The target is the Acyl-CoA thioesterase 2 C-terminal domain-containing protein from Mycobacteriaceae, possibly just one domain of it.

Target sequence: MVRLRDERRFANRRVDAVQDGTLLSSAMISYMSGGPGLEHAVDPPEVDEPHTRPPIGELLRGYEATVPHFVNALQPIEWRYTNDPSWVMREKGDRLPYNRVWLKALGAMPDDPVLHTATMLYSSDTTVLDSVITTHGLSWGFDRIFAASANHSVWFHRQVDFDDWVLYSTSSPVAADSRGLGTGHFFDRGGRLIATVVQEGVLKYFPAARR

Starting minibinder: RKLSEARREEIKSHLRKLMRAHALSMGVDPDNVTVDVEDDGDVFVAVATGKDEDGDPVPLKRLALVVPDDDDN

Computed backbone of the complex, before any changes:
């Protein structure tokens, strides 16, 4: 009989962001050592492979007057949409209840797994609310929309490797009372679920005035 | 237990890169972006700050990262 020793530590941390003595935000982080147990995960959606999709810079050509910040940034992350991005969807008069984007570090990542996790956390905020407005055929920059994140939660399931392509699959289950909820999953190339994301934002839409 | 200074500096450098990229994606003039990263050993807080048209600072993004202690029994 092999005796296994499983040392577990459950910990909570509160991290406050303070500027000039003023509390700006708070975060609660929980973690625990892993162990054996029940296992299951949702499957990834079926999407095109990342190499078959154009880089986001190519998709922004012709839209620079409205979304210049998408065109010229030296982003540390490459983005490849598997669906029409919101500005293309809007031009076609379509609606999309989801967004599915391949992400990869633009250059080689250091080996430190914490840096990969930090990059995923950064990335999780960038498109999570897009599905709220694309469900209505709207696009950032082209439609008058005020947006502010109210909260953001991430559950980490597996260590991410941002030296390879990672799929961020997002959708919106609800928008009501000037709020929208975005949900998302990160998957690796093998279809393993890496993380789950939920964000609520304040979203105010100002349609064009009638003549 | 604390991370090595070399690893701490690598983490801070990466967080500055992420925070600056975010600020630039928002269309902020690169000359007006300031990124500060603080740490107390195992907690890192990064803040990106821009400037409005009057030159006043405007907060753009904050990220907090905790590196768990893996020395448990």
């Amino acid at each position: 009989m092999v005796r296994l020793r499983d040392e577990r530590r459950f910990a909570n941390r509160r991290v406050d962001a303070v500027q000039d003595g003023t509390l700006l935000s708070s975060a609660m982080i929980s973690y625990m050592s892993g162990g054996p147990g029940l296992e299951h995960a949702v499957d990834p959606p079926e999407v095109d492979e990342p190499h078959t999709r154009p880089p986001i810079g190519e998709l922004l050509r012709g839209y620079e007057a409205t979304v210049p910040h998408f065109v010229n940034a030296l982003q540390p992350i490459e983005w490849r949409y598997t669906n029409d991005p919101s500005w293309v969807m809007r031009e076609k008069g379509d609606r999309l209840p989801y967004n599915r984007v391949w992400l990869k570090a633009l250059g080689a990542m250091p080996d430190d797994p914490v840096l990969h996790t930090a990059t995923m956390l950064y990335s999780s905020d960038t498109t999570v609310l897009d599905s709220v407005i694309t469900t209505h055929g709207l696009s950032w920059g082209f439609d008058r929309i005020f947006a502010a994140s109210a909260n953001h939660s991430v559950w980490f399931h597996r260590q991410v490797d941002f030296d390879d392509w990672v799929l961020y699959s997002t959708s919106s289950p609800v928008a009501a009372d000037s709020r929208g909820l975005g949900t998302g999953h990160f998957f690796d190339r093998g279809g393993r679920l890496i993380a789950t994301v939920v964000q609520e934002g304040v979203l105010k839409y100002f349609p064009a005035a009638r003549r | 237990r604390k991370l090595s200074e070399a690893r701490r500096e690598e983490i801070k450098s990466h967080l500055r890169k992420l925070m600056r990229a975010h600020a630039l994606s928002m269309g902020v003039d690169p000359d007006n972006v300031t990124v500060d990263v603080e740490d107390d050993g195992d907690v890192f807080v990064a803040v990106a700050t821009g400037k409005d048209e009057d030159g006043d600072p405007v907060p753009l993004k904050r990220l907090a990262l905790v590196v768990p202690d893996d020395d448990d029994n």

All structures and binding effects here are inferred by computation, not observed in experiments.

What does R7I + D72N do to the binder? R7 is in its first helix and D72 in a loop. Neither has known contacts, because the starting design, which serves as the initial baseline, has no reliable position on the target.

Prediction: The mutant is expected to be a weaker binder. Two charges are gone, but it also lacks a trustworthy pose, so the cause is unclear.

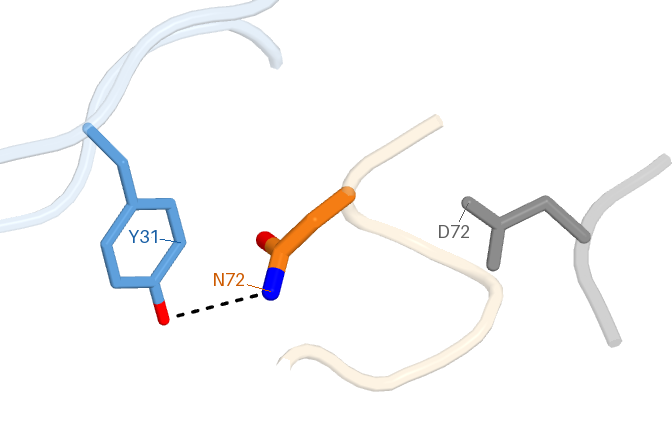
D72N near target Y31, with the old binder laid onto the new pose; in close-ups the old side chain is gray, the new one orange and target residues blue. Here and below, any dashes link polar atoms that lie close in one sampled model; the text follows the consensus of the predictions, so the two can differ.

What about H14F, which replaces a first-helix histidine, still without known partners, with a nonpolar ring?

Prediction: Predicted binding is about the same. The placement remains uncertain, and the baseline stays.

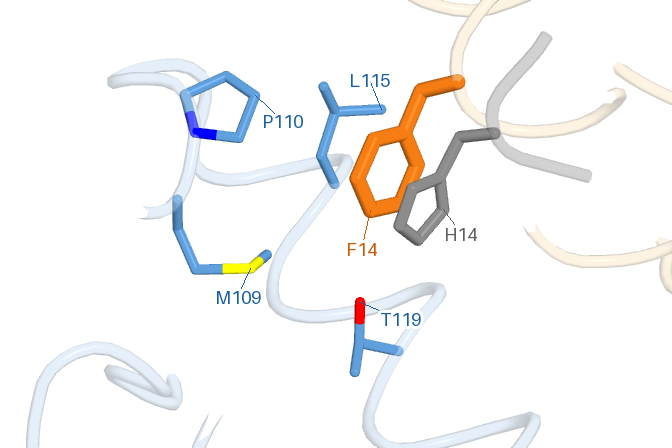
H14F with target M109, P110, L115 and T119.

How does A21E + D72T fare? It adds an acid to the first helix and removes one from the loop, at positions with no established contacts.

Prediction: The modelled interaction gets weaker. With no dependable pose before or after, the loss cannot be traced to either swap.

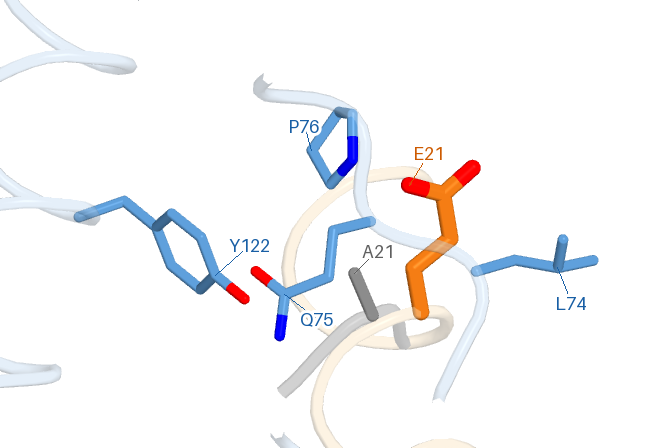
A21E with target L74, Q75, P76 and Y122.

What happens with T49S + R62T? These swaps shorten side chains in the binder's second and third strands, neither of which has assignable contacts so far.

Prediction: This is a better predicted binder, now with a credible pose, and it becomes the baseline. S49 hydrogen-bonds to target Q19, while T62 rests against target A17 and L24 and hydrogen-bonds to S25. Shorter side chains may let the binder's strands approach the target's, though the two swaps cannot be credited separately.

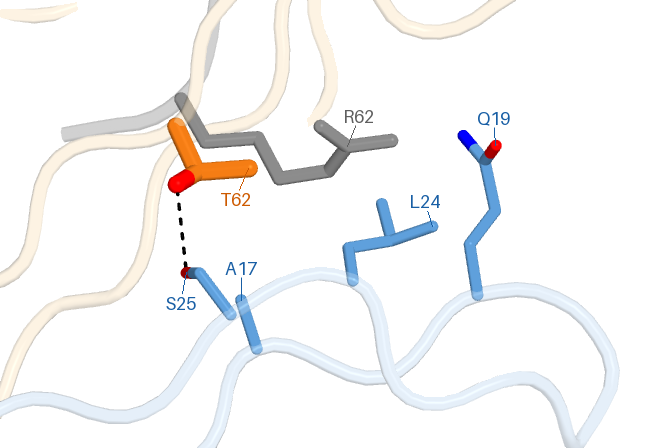
R62T with target A17, Q19, L24 and S25.

What comes of A21S + P68D? In the new baseline, A21 touches target P76, and the loop residue P68 lies against target Y31.

Prediction: There is a large predicted loss, and the pose becomes unreliable. Both swaps put polar groups where nonpolar side chains met target rings, so either could be responsible.

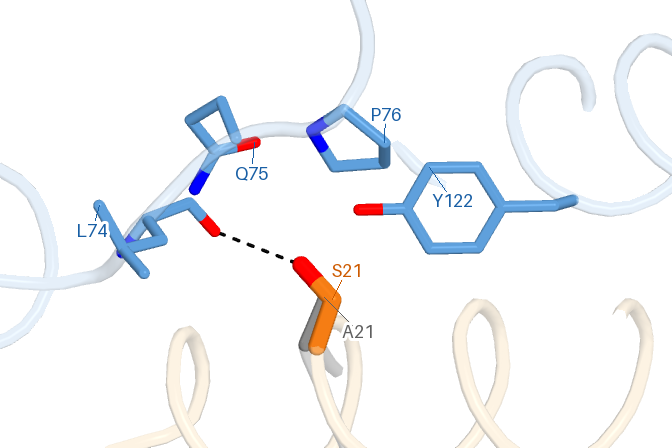
A21S with target L74, Q75, P76 and Y122.

And A21K alone, which puts a long, positive side chain in place of the methyl group touching target P76?

Prediction: Predicted binding is weaker, with no convincing placement. This spot probably suits a small nonpolar residue, which would also fit the losses in the mutants carrying glutamate or serine here.

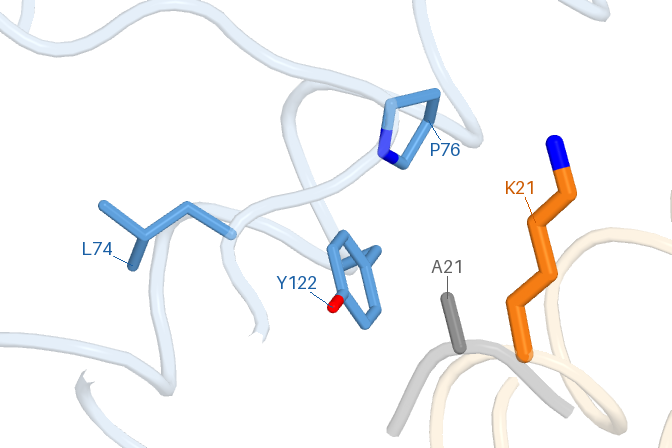
A21K with target L74, P76 and Y122.

What is the effect of I11A + H14Y in the first helix? I11 packs against target V114 and L115. H14 contacts target M109 and L115 and hydrogen-bonds to T119.

Prediction: The mutant is expected to be a much weaker binder and has no settled pose. Alanine likely leaves a gap at the hydrophobic patch, and tyrosine may not reproduce histidine's hydrogen bond, but their effects are not separated.

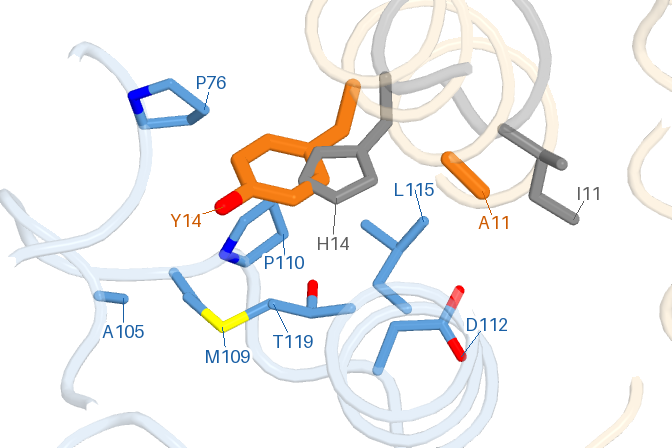
I11A + H14Y with target residues including M109, P110, L115 and T119.

Where does R7W + A64S lead? R7 forms a salt bridge with target D112, and A64, in the third strand, touches target V15.

Prediction: The modelled interaction gets far weaker, and the binder can no longer be placed with confidence. Tryptophan cannot form the salt bridge, and serine brings a hydroxyl to a nonpolar contact. Either could contribute.

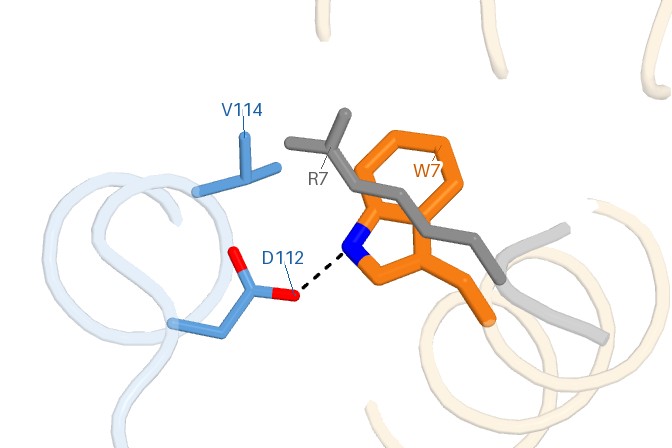
R7W with target D112 and V114.

How does the binder respond to E38Q + A64P? E38, in the first strand, makes no lasting contact with the target, while A64 sits against target V15.

Prediction: A large predicted gain makes this the baseline. Q38 hydrogen-bonds to the backbone of target V18, and P64 reaches both V15 and A27. Binder H14 adds a hydrogen bond to the backbone of target L115, although binder L63 leaves target L121. Proline's ring may cover the nonpolar surface more fully than alanine, but the new glutamine could matter as well.

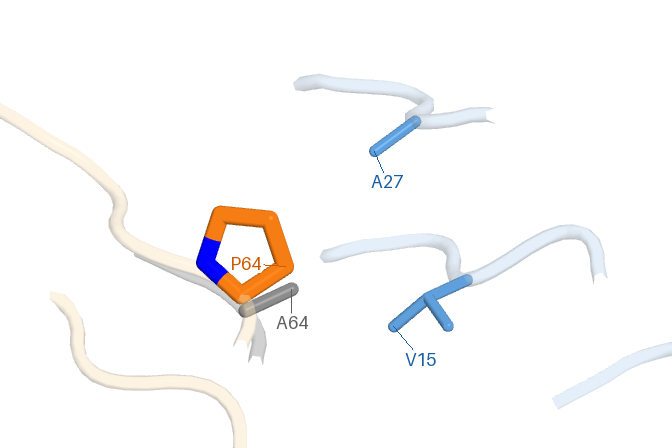
A64P with target V15 and A27.

What does I11D do, exchanging the isoleucine that lies on target V114 and L115 for an acid?

Prediction: Predicted binding is much weaker, and no reliable pose remains. A charge is probably costly on this hydrophobic patch, especially with target D112 nearby. Like the earlier mutant carrying alanine here, it suggests that position 11 needs nonpolar bulk.

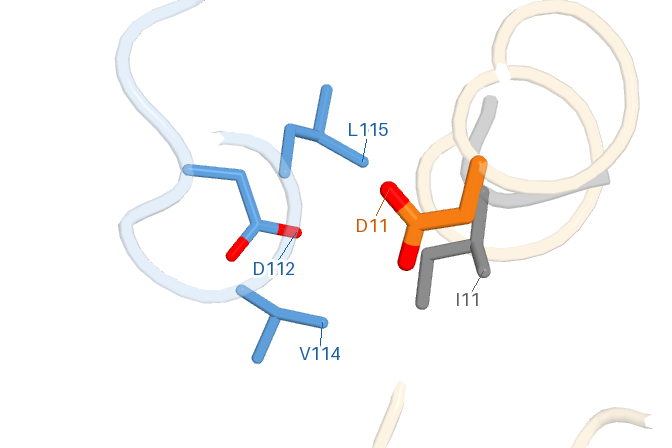
I11D with target D112, V114 and L115, the mutant laid onto the earlier design's pose.

What about R7K, which offers a different positive group in place of the arginine paired with target D112?

Prediction: It is a far poorer predicted binder. K7 still makes the salt bridge and also packs against D112. Binder L63 regains target L121, while H14 loses its bond to the target L115 backbone. These changes hardly explain so large a loss, but charge alone appears insufficient at position 7.

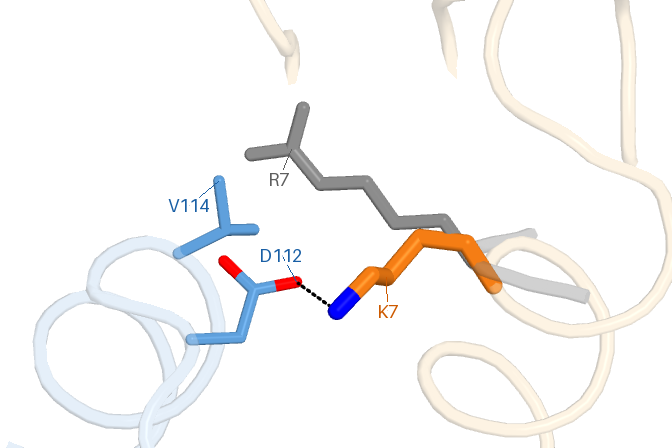
R7K with target D112 and V114.

How does E10S + L15I turn out? In the first helix, E10 lies against target P110 and L115, close to the like charge of D112. L15 only grazes target A118.

Prediction: The result is a large predicted loss. S10 holds no steady contact, and I15 just brushes target L115. Binder H14 shifts toward target P110, losing M109 and both hydrogen bonds, while binder I11 and H22 gain contacts with target D112 and Y122, respectively. Glutamate's packing may be worth more than its repulsion costs, or the branched isoleucine may disturb the helix.

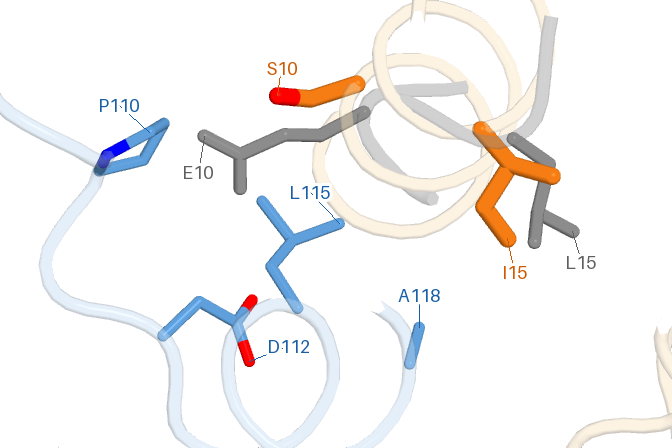
E10S + L15I with target P110, D112, L115 and A118.

What follows from L65M + P68Y? L65, in the third strand, contacts target V114 and A118, and P68 touches target Y31.

Prediction: The modelled interaction gets much weaker. Both new residues keep the same partners, binder L63 reaches target L121, and binder D70 hydrogen-bonds to target Y31. H14 again loses its bond to the target backbone. The contacts do not account well for the drop, though both replacements are more flexible than the originals.

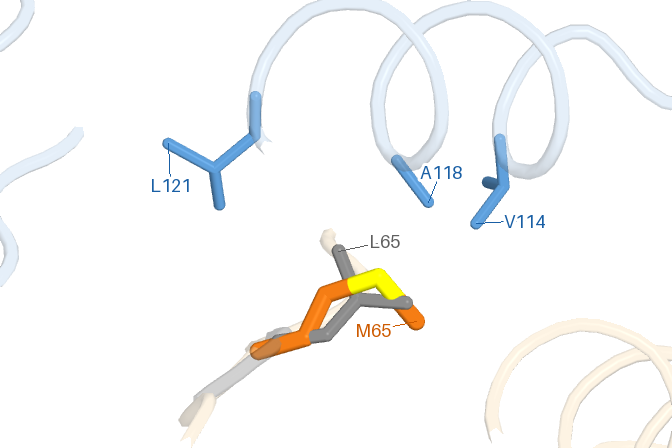
L65M with target V114, A118 and L121.

And R7Q + S25A, both in the first helix? R7 supplies the salt bridge to target D112, while S25 skims target H69, F70 and Q75.

Prediction: This mutant is expected to be a far weaker binder. Q7 has no persistent partner, and A25 remains marginal, adding only a light touch on target A73. Binder V47 leaves target L24, although binder D42 pairs with target R3 and binder L63 meets target L121. Losing arginine is a plausible cause, since every mutant that replaces it has a predicted loss, but S25A may contribute.

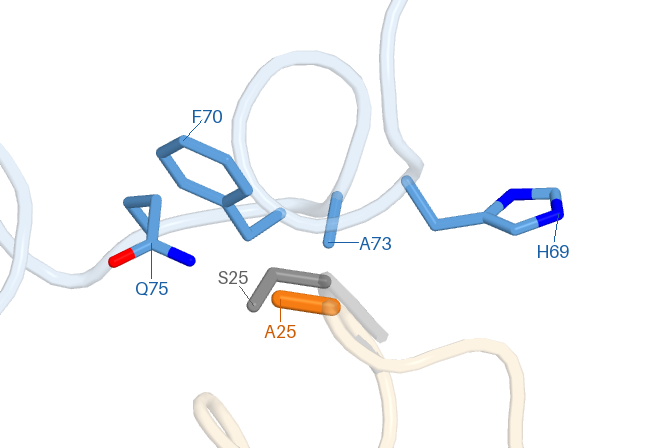
S25A with target H69, F70, A73 and Q75.

What does V66P do to the third strand? V66 packs against target I29 and Y31, and its backbone hydrogen-bonds to Y31.

Prediction: Predicted binding is stronger, and the swap joins the baseline. P66 keeps both packing partners but gives up the hydrogen bond. Binder V43, V45 and L63 gain contacts with target I29, V15 and L121, respectively, while H14 loses target M109 and P64 loses target V15. Proline's constrained backbone may seat the neighbouring strands more snugly.

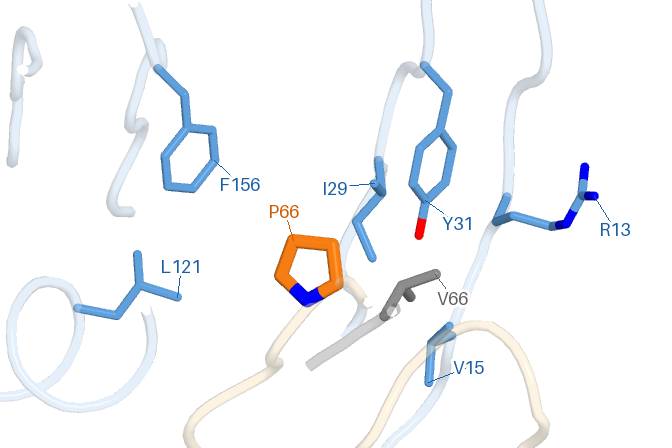
V66P with target residues including V15, I29, Y31 and L121.

How does H14F fare on this baseline? H14 now touches target L115 and hydrogen-bonds to both its backbone and T119.

Prediction: It is a poorer predicted binder. F14 contacts target M109, P110 and L115 but can make neither hydrogen bond. Binder K61 gains target Y122, whereas E10, L18 and V47 lose target L115, A118 and L24, respectively. The same swap may have been neutral earlier because histidine then had no well-defined interface to support.

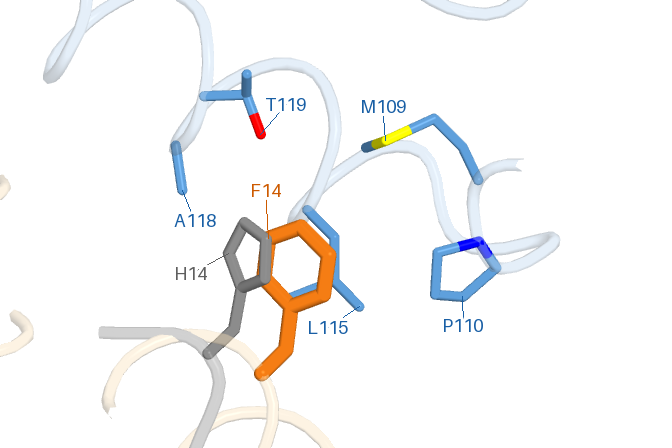
H14F with target M109, P110, L115, A118 and T119.

What happens with L18V, which shortens a first-helix side chain lying among target P76, A118 and Y122?

Prediction: The modelled interaction gets far weaker. V18 keeps P76 and Y122 but no longer reaches A118. Binder H14 and S49 lose their bonds to the target L115 backbone and Q19, and T62 leaves target L24. Leucine's length seems to anchor the helix, with effects that extend to the strands.

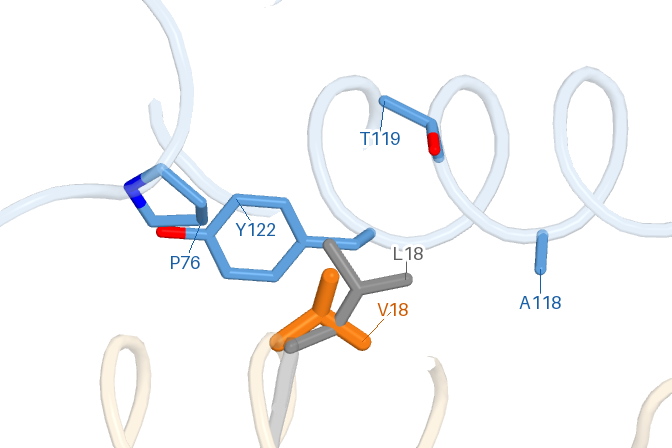
L18V with target P76, A118, T119 and Y122.

The best design overall carries E38Q + T49S + R62T + A64P + V66P. It is a far better predicted binder than the start, with a confidently modelled interface.

Final sequence: RKLSEARREEIKSHLRKLMRAHALSMGVDPDNVTVDVQDDGDVFVAVASGKDEDGDPVPLKTLPLPVPDDDDN

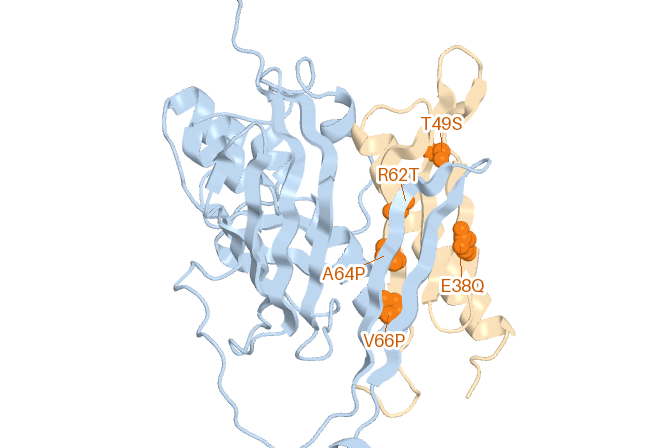
The final complex, with the target pale blue, the binder pale orange and side chains that differ from the start as orange spheres.

So what does this target want from a binder? Along the binder's first helix, the predictions favor arginine at 7 for target D112, a bulky hydrophobe at 11 for V114 and L115, and histidine at 14 to hydrogen-bond with the L115 backbone and T119. They also favor leucine at 18, reaching target P76, A118 and Y122, and alanine at 21 against P76.

On the strands, they favor compact side chains: S49 for target Q19, T62 for A17, L24 and S25, P64 for A27, and P66 for I29 and Y31. Of these, only P66 was tried alone. Q38 arrived with P64 but makes no steady contact in the final model. Binder V43, V45, V47, L63 and L65 supply further hydrophobic packing, and binder D42 and K61 form salt bridges with target R13 and D125.

The predictions argue against charges at positions 11 and 21, shortening L18, and giving up the hydrogen bonds of H14. Even conservative swaps call for care, since R7K keeps its salt bridge and still brings a large predicted loss.